Editing a nanobody against CutA

Target, the bacterial divalent-cation tolerance protein CutA: MAHALVITTTDSADVAGQLAEAAVRERLAACAQVLGPVTSTYRWQGRVETAQEFQVHFKTARPDELIAHLGAAHPYDEPELISVPITGGSPGYLAWLTAESGA

Starting nanobody: EVQLVESGGGLVQAGGSLGLSCSASGLTVSDYAMGWYRQAPGKQREFVARIKSNGLTIYADTVKGRFTISRDNAKNTVYLQMNSLKPEDTAVYYCSSQRGSYGAYWGQGTLVTVSS

Backbone model:
């Protein structure tokens, strides 16, 4: 049973909120936090570019299923969509996380 | 080489309608998420609508119910039908093909002006 922080990024606060709400409603994440705006800096076609974006941080016991859902729902063709393992936490919180994002 | 060319912009009165087109070359519009963004003077470019390769559509909350994105795969063209236009919809509208969080292809833009 793997607890994970899943992170994705989008250029619309509305879409970030939609992704967060859907994942929690579907019990694919126990909670989701929308962060931003952030300034993303990246190289594209030989140029350093910036964009204003919003991150969504999901806590889940089902990272693989959540990632599949987010990939299908995400507005980008190739979104930032990564999983970071939660290696520890308070027992009550981790139990809640499992209860609210378990199959 | 990917090229996206927008057309259909113009002056329209509030409450009116306008249809935008985005003609694509160098990519097949049904293979990618295609989108519309807009940028008002002095503001950052903002998301308007997207149609994914599977046909799913996504809209910004401010345009839901008024704007419709669609595509014609035979013409390799993406459309934005804008109804019930408001002065705050005034912007340069850009077609996009999103490749990922590391950038996108953009058109040159088409100006839409909504007068009160």
């Amino acid at each position: 049973m793997a607890h994970a922080l899943v992170i994705t990024t989008t250029d619309s606060a509305d879409v970030a909120g939609q992704l967060a709400e859907a994942a929690v409603r579907e019990r694919l994440a126990a909670c989701a936090q929308v962060l931003g705006p952030v300034t993303s800096t990246y190289r594209w076609q030989g140029r350093v570019e910036t964009a204003q974006e919003f991150q969504v941080h999901f806590k889940t016991a089902r990272p693989d299923e959540l990632i599949a859902h987010l990939g299908a729902a995400h507005p980008y063709d190739e979104p930032e969509l990564i999983s970071v393992p939660i290696t520890g936490g308070s027992p009550g919180y981790l139990a809640w996380l499992t209860a609210e994002s378990g199959a | 080489e990917v090229q996206l060319v927008e057309s259909g912009g113009g002056l329209v009165q509030a409450g009116g309608s306008l249809g935008l087109s985005c003609s694509a070359s160098g990519l097949t519009v049904s293979d990618y998420a295609m989108g519309w963004y807009r940028q008002a003077p002095g503001k950052q470019r903002e998301f308007v609508a997207r149609i994914k390769s599977n046909g799913l559509t996504i809209y910004a909350d401010t345009v839901k119910g008024r704007f419709t994105i669609s595509r014609d795969n035979a013409k390799n063209t993406v459309y934005l039908q804008m109804n019930s236009l408001k002065p705050e919809d005034t912007a340069v509208y850009y077609c996009s093909s999103q490749r990922g969080s590391y950038g996108a292809y953009w058109g040159q833009g088409t100006l839409v002006t909504v007068s009160s």

The site centres on a target loop, P75 to E80, rich in acidic side chains. Target W44 flanks it, as does a patch running from target D11 to Q18. The nanobody meets the loop with its CDRs, target W44 with CDR3, and the patch with framework residues Y37, F47 and D61.

All structures and outcomes here are computed predictions, untested by experiment. Numbering is sequential along each chain, and residues belong to the binder unless labelled as the target's. Each step starts from the running best and is compared with it.

Step 1. L to Y at position 56 and G to R at position 100: predicted affinity increases, and both edits carry forward. In CDR2, L56 only grazes target A72, whereas Y56 rests against target A73. In CDR3, R100 adds a salt bridge to target E78, which glycine cannot offer. Either the larger ring or the complementary charge could be responsible.

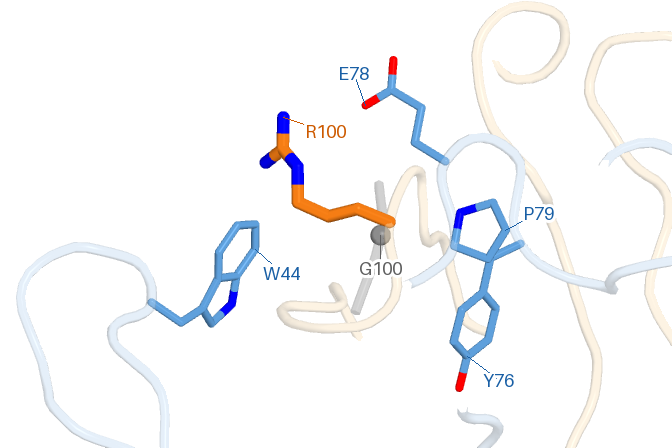
G to R at position 100 near target Y76 and E78, with the old side chain gray, the new one orange and target residues blue. Each close-up shows one of several predicted models, with close polar atoms joined by dashes; the description keeps to bonds found in a majority of the models.

Step 2. D to L at position 31, Y to F at position 59, S to G at position 101 and Y to R at position 105: predicted binding is much weaker. The variant cannot be placed reliably, so its contacts are unknown. Possible costs are removing the S101 side chain beside target Y76 and the Y105 ring against target W44 and Q45.

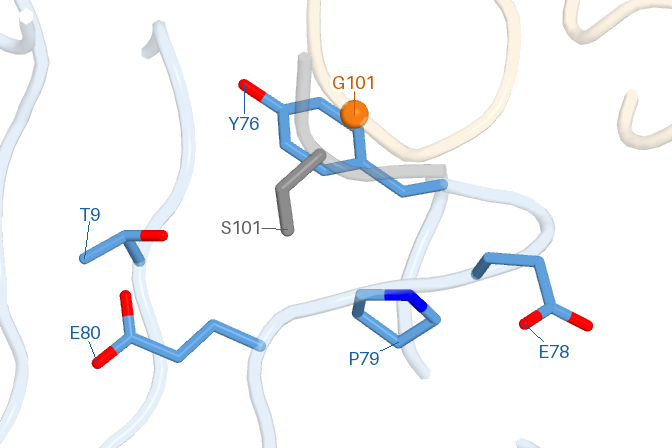
S to G at position 101, with target Y76, E78 and E80.

Step 3. S to T at position 53 and Y to H at position 59 are predicted to diminish binding sharply. No dependable pose emerges. In the running best, S53 hydrogen-bonds to target D77 through both backbone and side chain, and threonine's extra methyl may disturb that fit. Y59 reaches target Q18 through its backbone, so the effect of histidine is unclear.

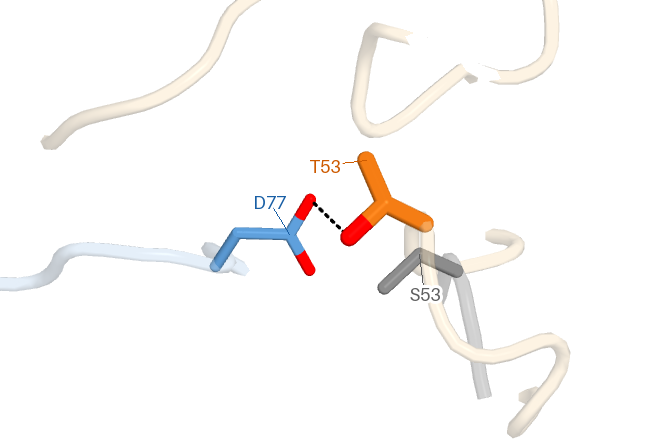
S to T at position 53, with target D77.

Step 4. Y to K at position 56, Q to R at position 98, R to K at position 99 and R to Y at position 100: predicted affinity decreases. R98 gains a salt bridge to target D11, but positions 99 and 100 lose theirs to target E78, and K56 gives up the packing against target A73. Together the losses appear to outweigh the gain.

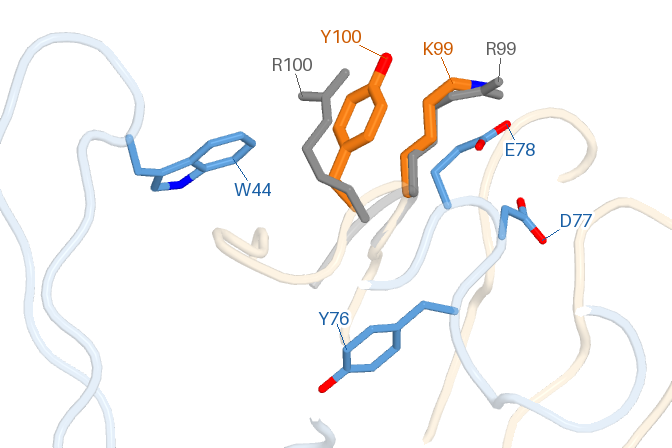
R to K at position 99 and R to Y at position 100, with target D77 and E78.

Step 5. S to G at position 53, Y to W at position 59, Q to P at position 98 and Y to V at position 102 give weaker predicted binding. G53 lets go of target D77, and V102 stays against target Y42 but lacks tyrosine's hydrogen bond to target E80. The salt bridges to target E78 also disappear. W59 and P98 keep their predecessors' contacts, so the lost polar interactions are a plausible cause.

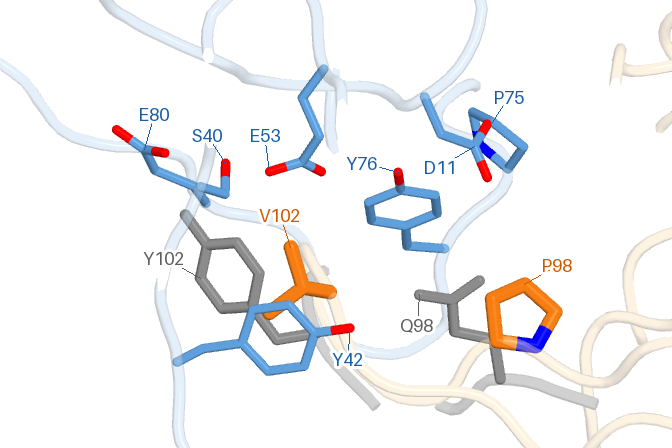
Y to V at position 102 and Q to P at position 98, with target Y42, Y76 and E80.

Step 6. Y to H at position 32, K to W at position 52, I to F at position 58 and G to L at position 103: predicted affinity decreases steeply. The variant's placement is uncertain. K52 normally donates hydrogen bonds to the backbone of target G71, A72 and H74, at a helix end, while I58 lies against target P75. Bulky rings probably suit this spot less well than lysine's slender, charged arm.

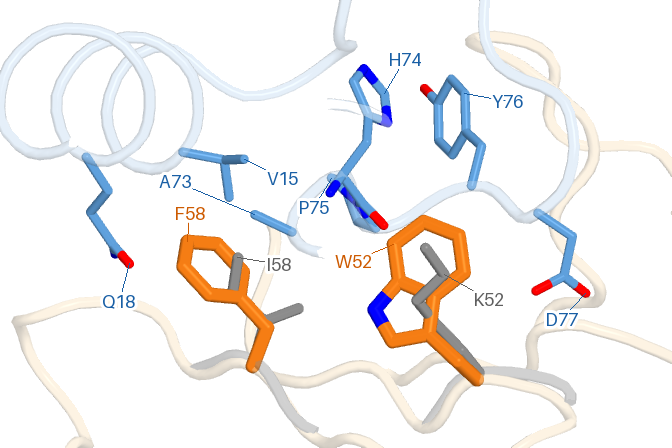
K to W at position 52 and I to F at position 58, overlaid on the earlier pose near target H74 and P75.

Step 7. R to E at position 100 and A to P at position 104 are predicted to diminish binding greatly. There is no trustworthy pose to inspect. Glutamate would put a negative charge where arginine pairs with target E78, and proline may constrain CDR3 near target W44.

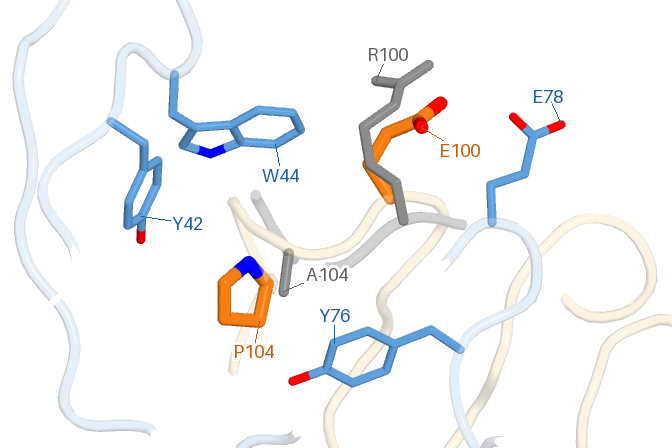
R to E at position 100 and A to P at position 104, with target W44 and E78.

Step 8. R to Y at position 99 and A to G at position 104 are predicted to boost binding greatly, and both join the running best. Y99 lies against target W44, while the backbone pairing with target E78 passes from position 99 to R100. G104, like alanine, only brushes target W44. Aromatic packing, perhaps eased by glycine's flexibility, seems to more than repay the loss of the salt bridges to target E78.

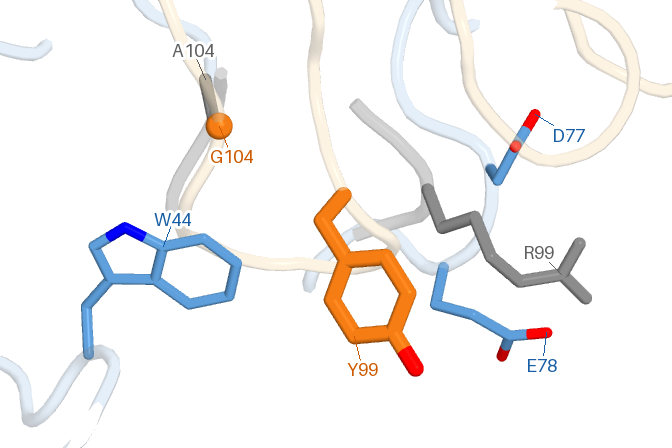
R to Y at position 99 and A to G at position 104, with target W44, D77 and E78.

Step 9. R to H at position 100 and Y to L at position 102: predicted binding is far weaker. H100 loses arginine's backbone hydrogen bonds with target D77 and E78 and scarcely reaches the loop. L102 still touches target Y42 and E53 but has no hydroxyl to bond with the latter. Either loss may loosen CDR3.

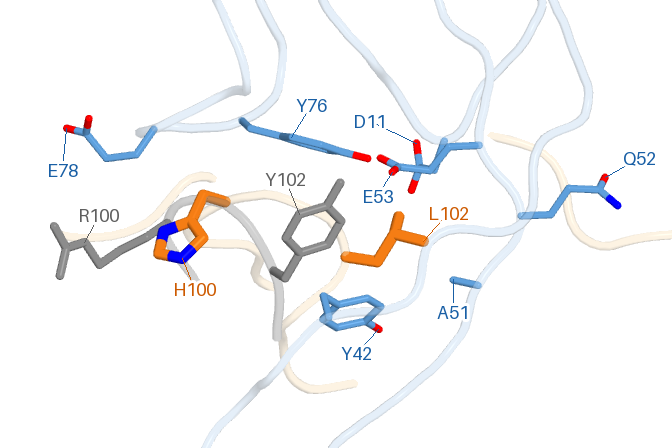
Y to L at position 102 and R to H at position 100, with target Y42, E53 and E78.

Step 10. V to I at position 29, A to S at position 33, T to A at position 57 and Q to R at position 98: predicted affinity increases, and all four are kept. Where Q98 simply leans on target Y76, R98 also hydrogen-bonds to it and forms salt bridges with target D11 and E53. S33 turns a marginal contact into hydrogen bonds with target D77 and the backbone of target P75. These edits are the likelier contributors, since positions 29 and 57 make no lasting contact before or after.

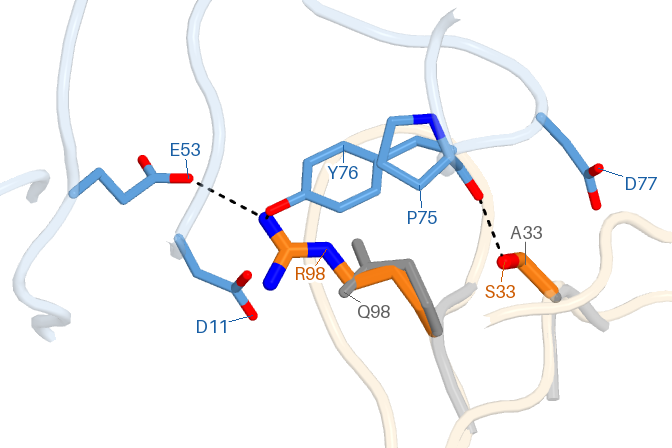
Q to R at position 98 and A to S at position 33, with target D11, E53, P75 and D77.

Step 11. With R to K at position 50 and Y to N at position 99, predicted affinity decreases sharply. K50 still sits against target P75. N99 leaves target W44 for backbone hydrogen bonds with target D77 and E78, and R100 regains its salt bridge. These polar gains may be a poor trade for aromatic packing, though lysine could share the blame.

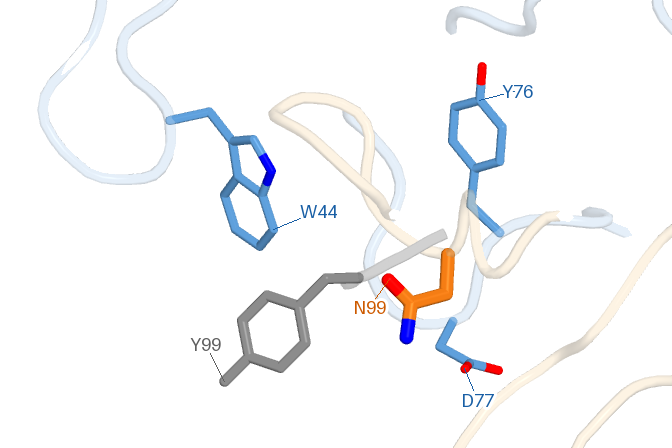
Y to N at position 99, with target W44, Y76 and D77.

Step 12. Y to N at position 32, S to Y at position 33, Y to S at position 59 and G to Y at position 104: predicted binding is much weaker. The complex is too uncertain to assign contacts. Tyrosine may crowd the space where S33 bonds to target P75 and D77, or where G104 approaches target W44.

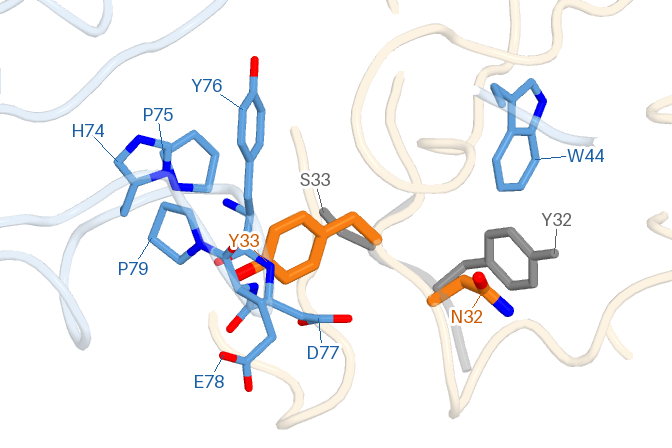
S to Y at position 33 and Y to N at position 32, overlaid on the earlier pose near target P75 and D77.

Step 13. K to N at position 52, S to K at position 53, R to L at position 100 and Y to F at position 102 are predicted to diminish binding severely. The shorter N52 bonds to the backbone of target H74 but no longer to target G71. K53 loses serine's hydrogen bonds to target D77, and F102 loses the one to target E53, while L100 still contacts target E78. The pattern suggests that packing does not replace well-placed hydrogen bonds here.

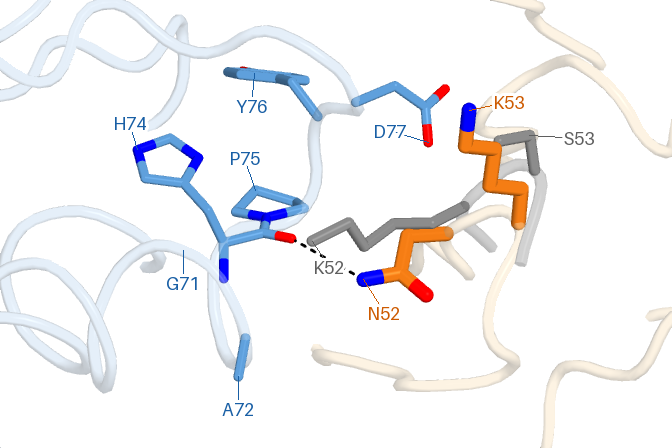
K to N at position 52 and S to K at position 53, with target G71, H74 and D77.

Step 14. R to W at position 100 and G to A at position 104 bring a large decrease in predicted affinity. Their own contacts, with target E78 and faintly with target W44, hardly change and do not explain it. The effect may be indirect, since Y99 comes off target W44 and R98 loses its hydrogen bond to target Y76.

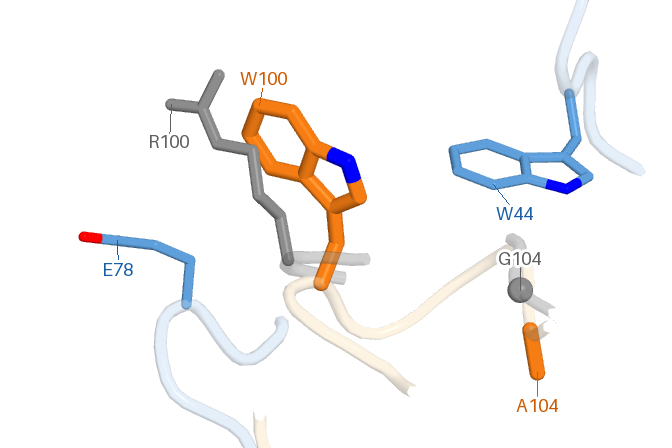
R to W at position 100 and G to A at position 104, with target W44 and E78.

Step 15. R to K at position 50 and R to S at position 98: predicted binding is far weaker. K50 preserves the contact with target P75, but the short, neutral S98 loses all of arginine's interactions with target D11, E53 and Y76. That is the more visible explanation, although K50 also features in step 11 and may carry its own cost.

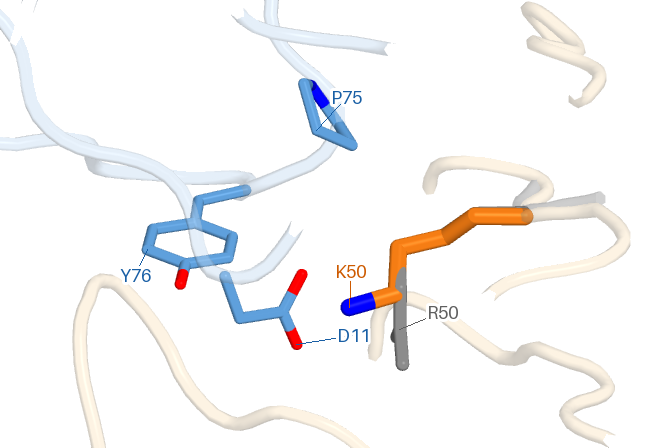
R to K at position 50, with target D11, P75 and Y76.

Step 16. After Y to F at position 56 and Y to E at position 102, predicted affinity decreases. F56 meets target A73 as tyrosine does. E102 stays against target Y42 but replaces a hydrogen bond to target E53 with a nearby like charge, so repulsion is a reasonable suspect.

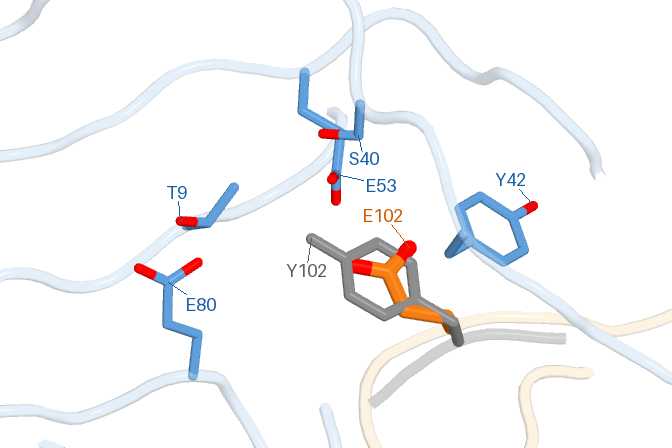
Y to E at position 102, with target S40, Y42 and E53.

Step 17. R to Y at position 100 and G to Y at position 103 are predicted to diminish binding greatly. Y100 keeps the contact with target E78. Y103 settles against target W44, which glycine only skims, but Y99 loses its place there and S101 loses its hydrogen bonds to the backbone of target E78. The added rings seem to rearrange CDR3 at the expense of existing contacts.

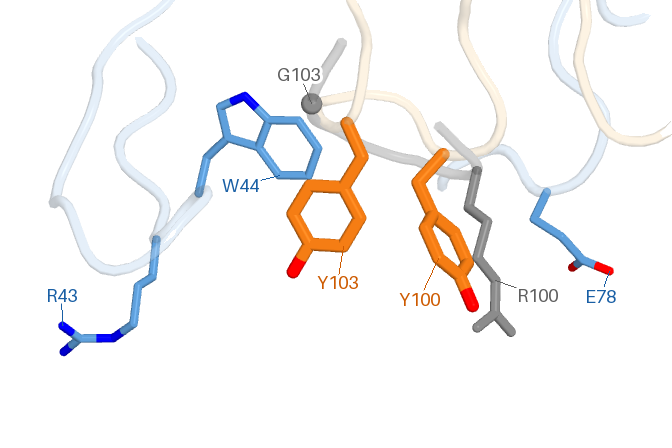
R to Y at position 100 and G to Y at position 103, with target R43, W44 and E78.

The overall best is the design from step 10, which combines the edits of steps 1, 8 and 10. Its modelled interface is confident, and its predicted binding is far stronger than that of the starting nanobody.

Final nanobody: EVQLVESGGGLVQAGGSLGLSCSASGLTISDYSMGWYRQAPGKQREFVARIKSNGYAIYADTVKGRFTISRDNAKNTVYLQMNSLKPEDTAVYYCSSRYRSYGGYWGQGTLVTVSS

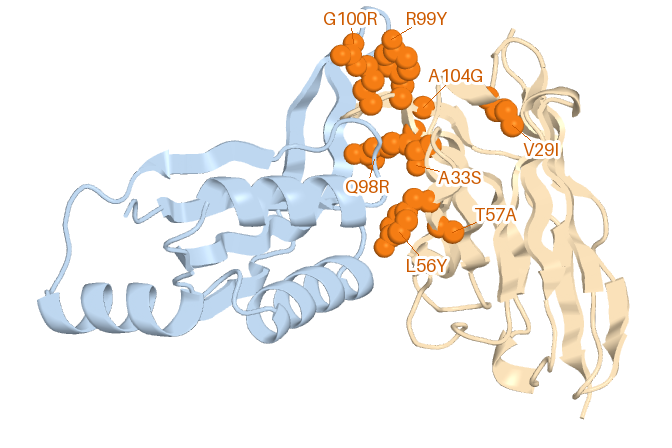
The whole final complex, with the target pale blue, the binder pale orange and side chains that differ from the start as orange spheres.

No edit is tested alone, so what this target wants is inferred from combinations. In CDR3, the predictions favor arginine at position 98 between target D11 and E53, an aromatic ring at 99 against target W44, and tyrosine at 102, with its ring on target Y42 and its hydroxyl toward target E53. They also favor arginine at 100, even without a salt bridge, and glycine at 103 and 104. S101 pairs with the backbone of target E78, and Y105 adds contact with target W44 and Q45.

Around target G71 to D77, the predictions favor small hydrogen-bonding serines at 33 and 53, lysine at 52 to reach the backbone carbonyls, a ring at 56, and R50 and I58 against target P75. Framework Y37, F47, D61 and K64 cover target D11 to Q18, though alternatives there are untested. The predictions disfavor acidic side chains at 100 or 102, added bulk at 33, 52, 53, 103 or 104, and combinations that pull Y99 away from target W44.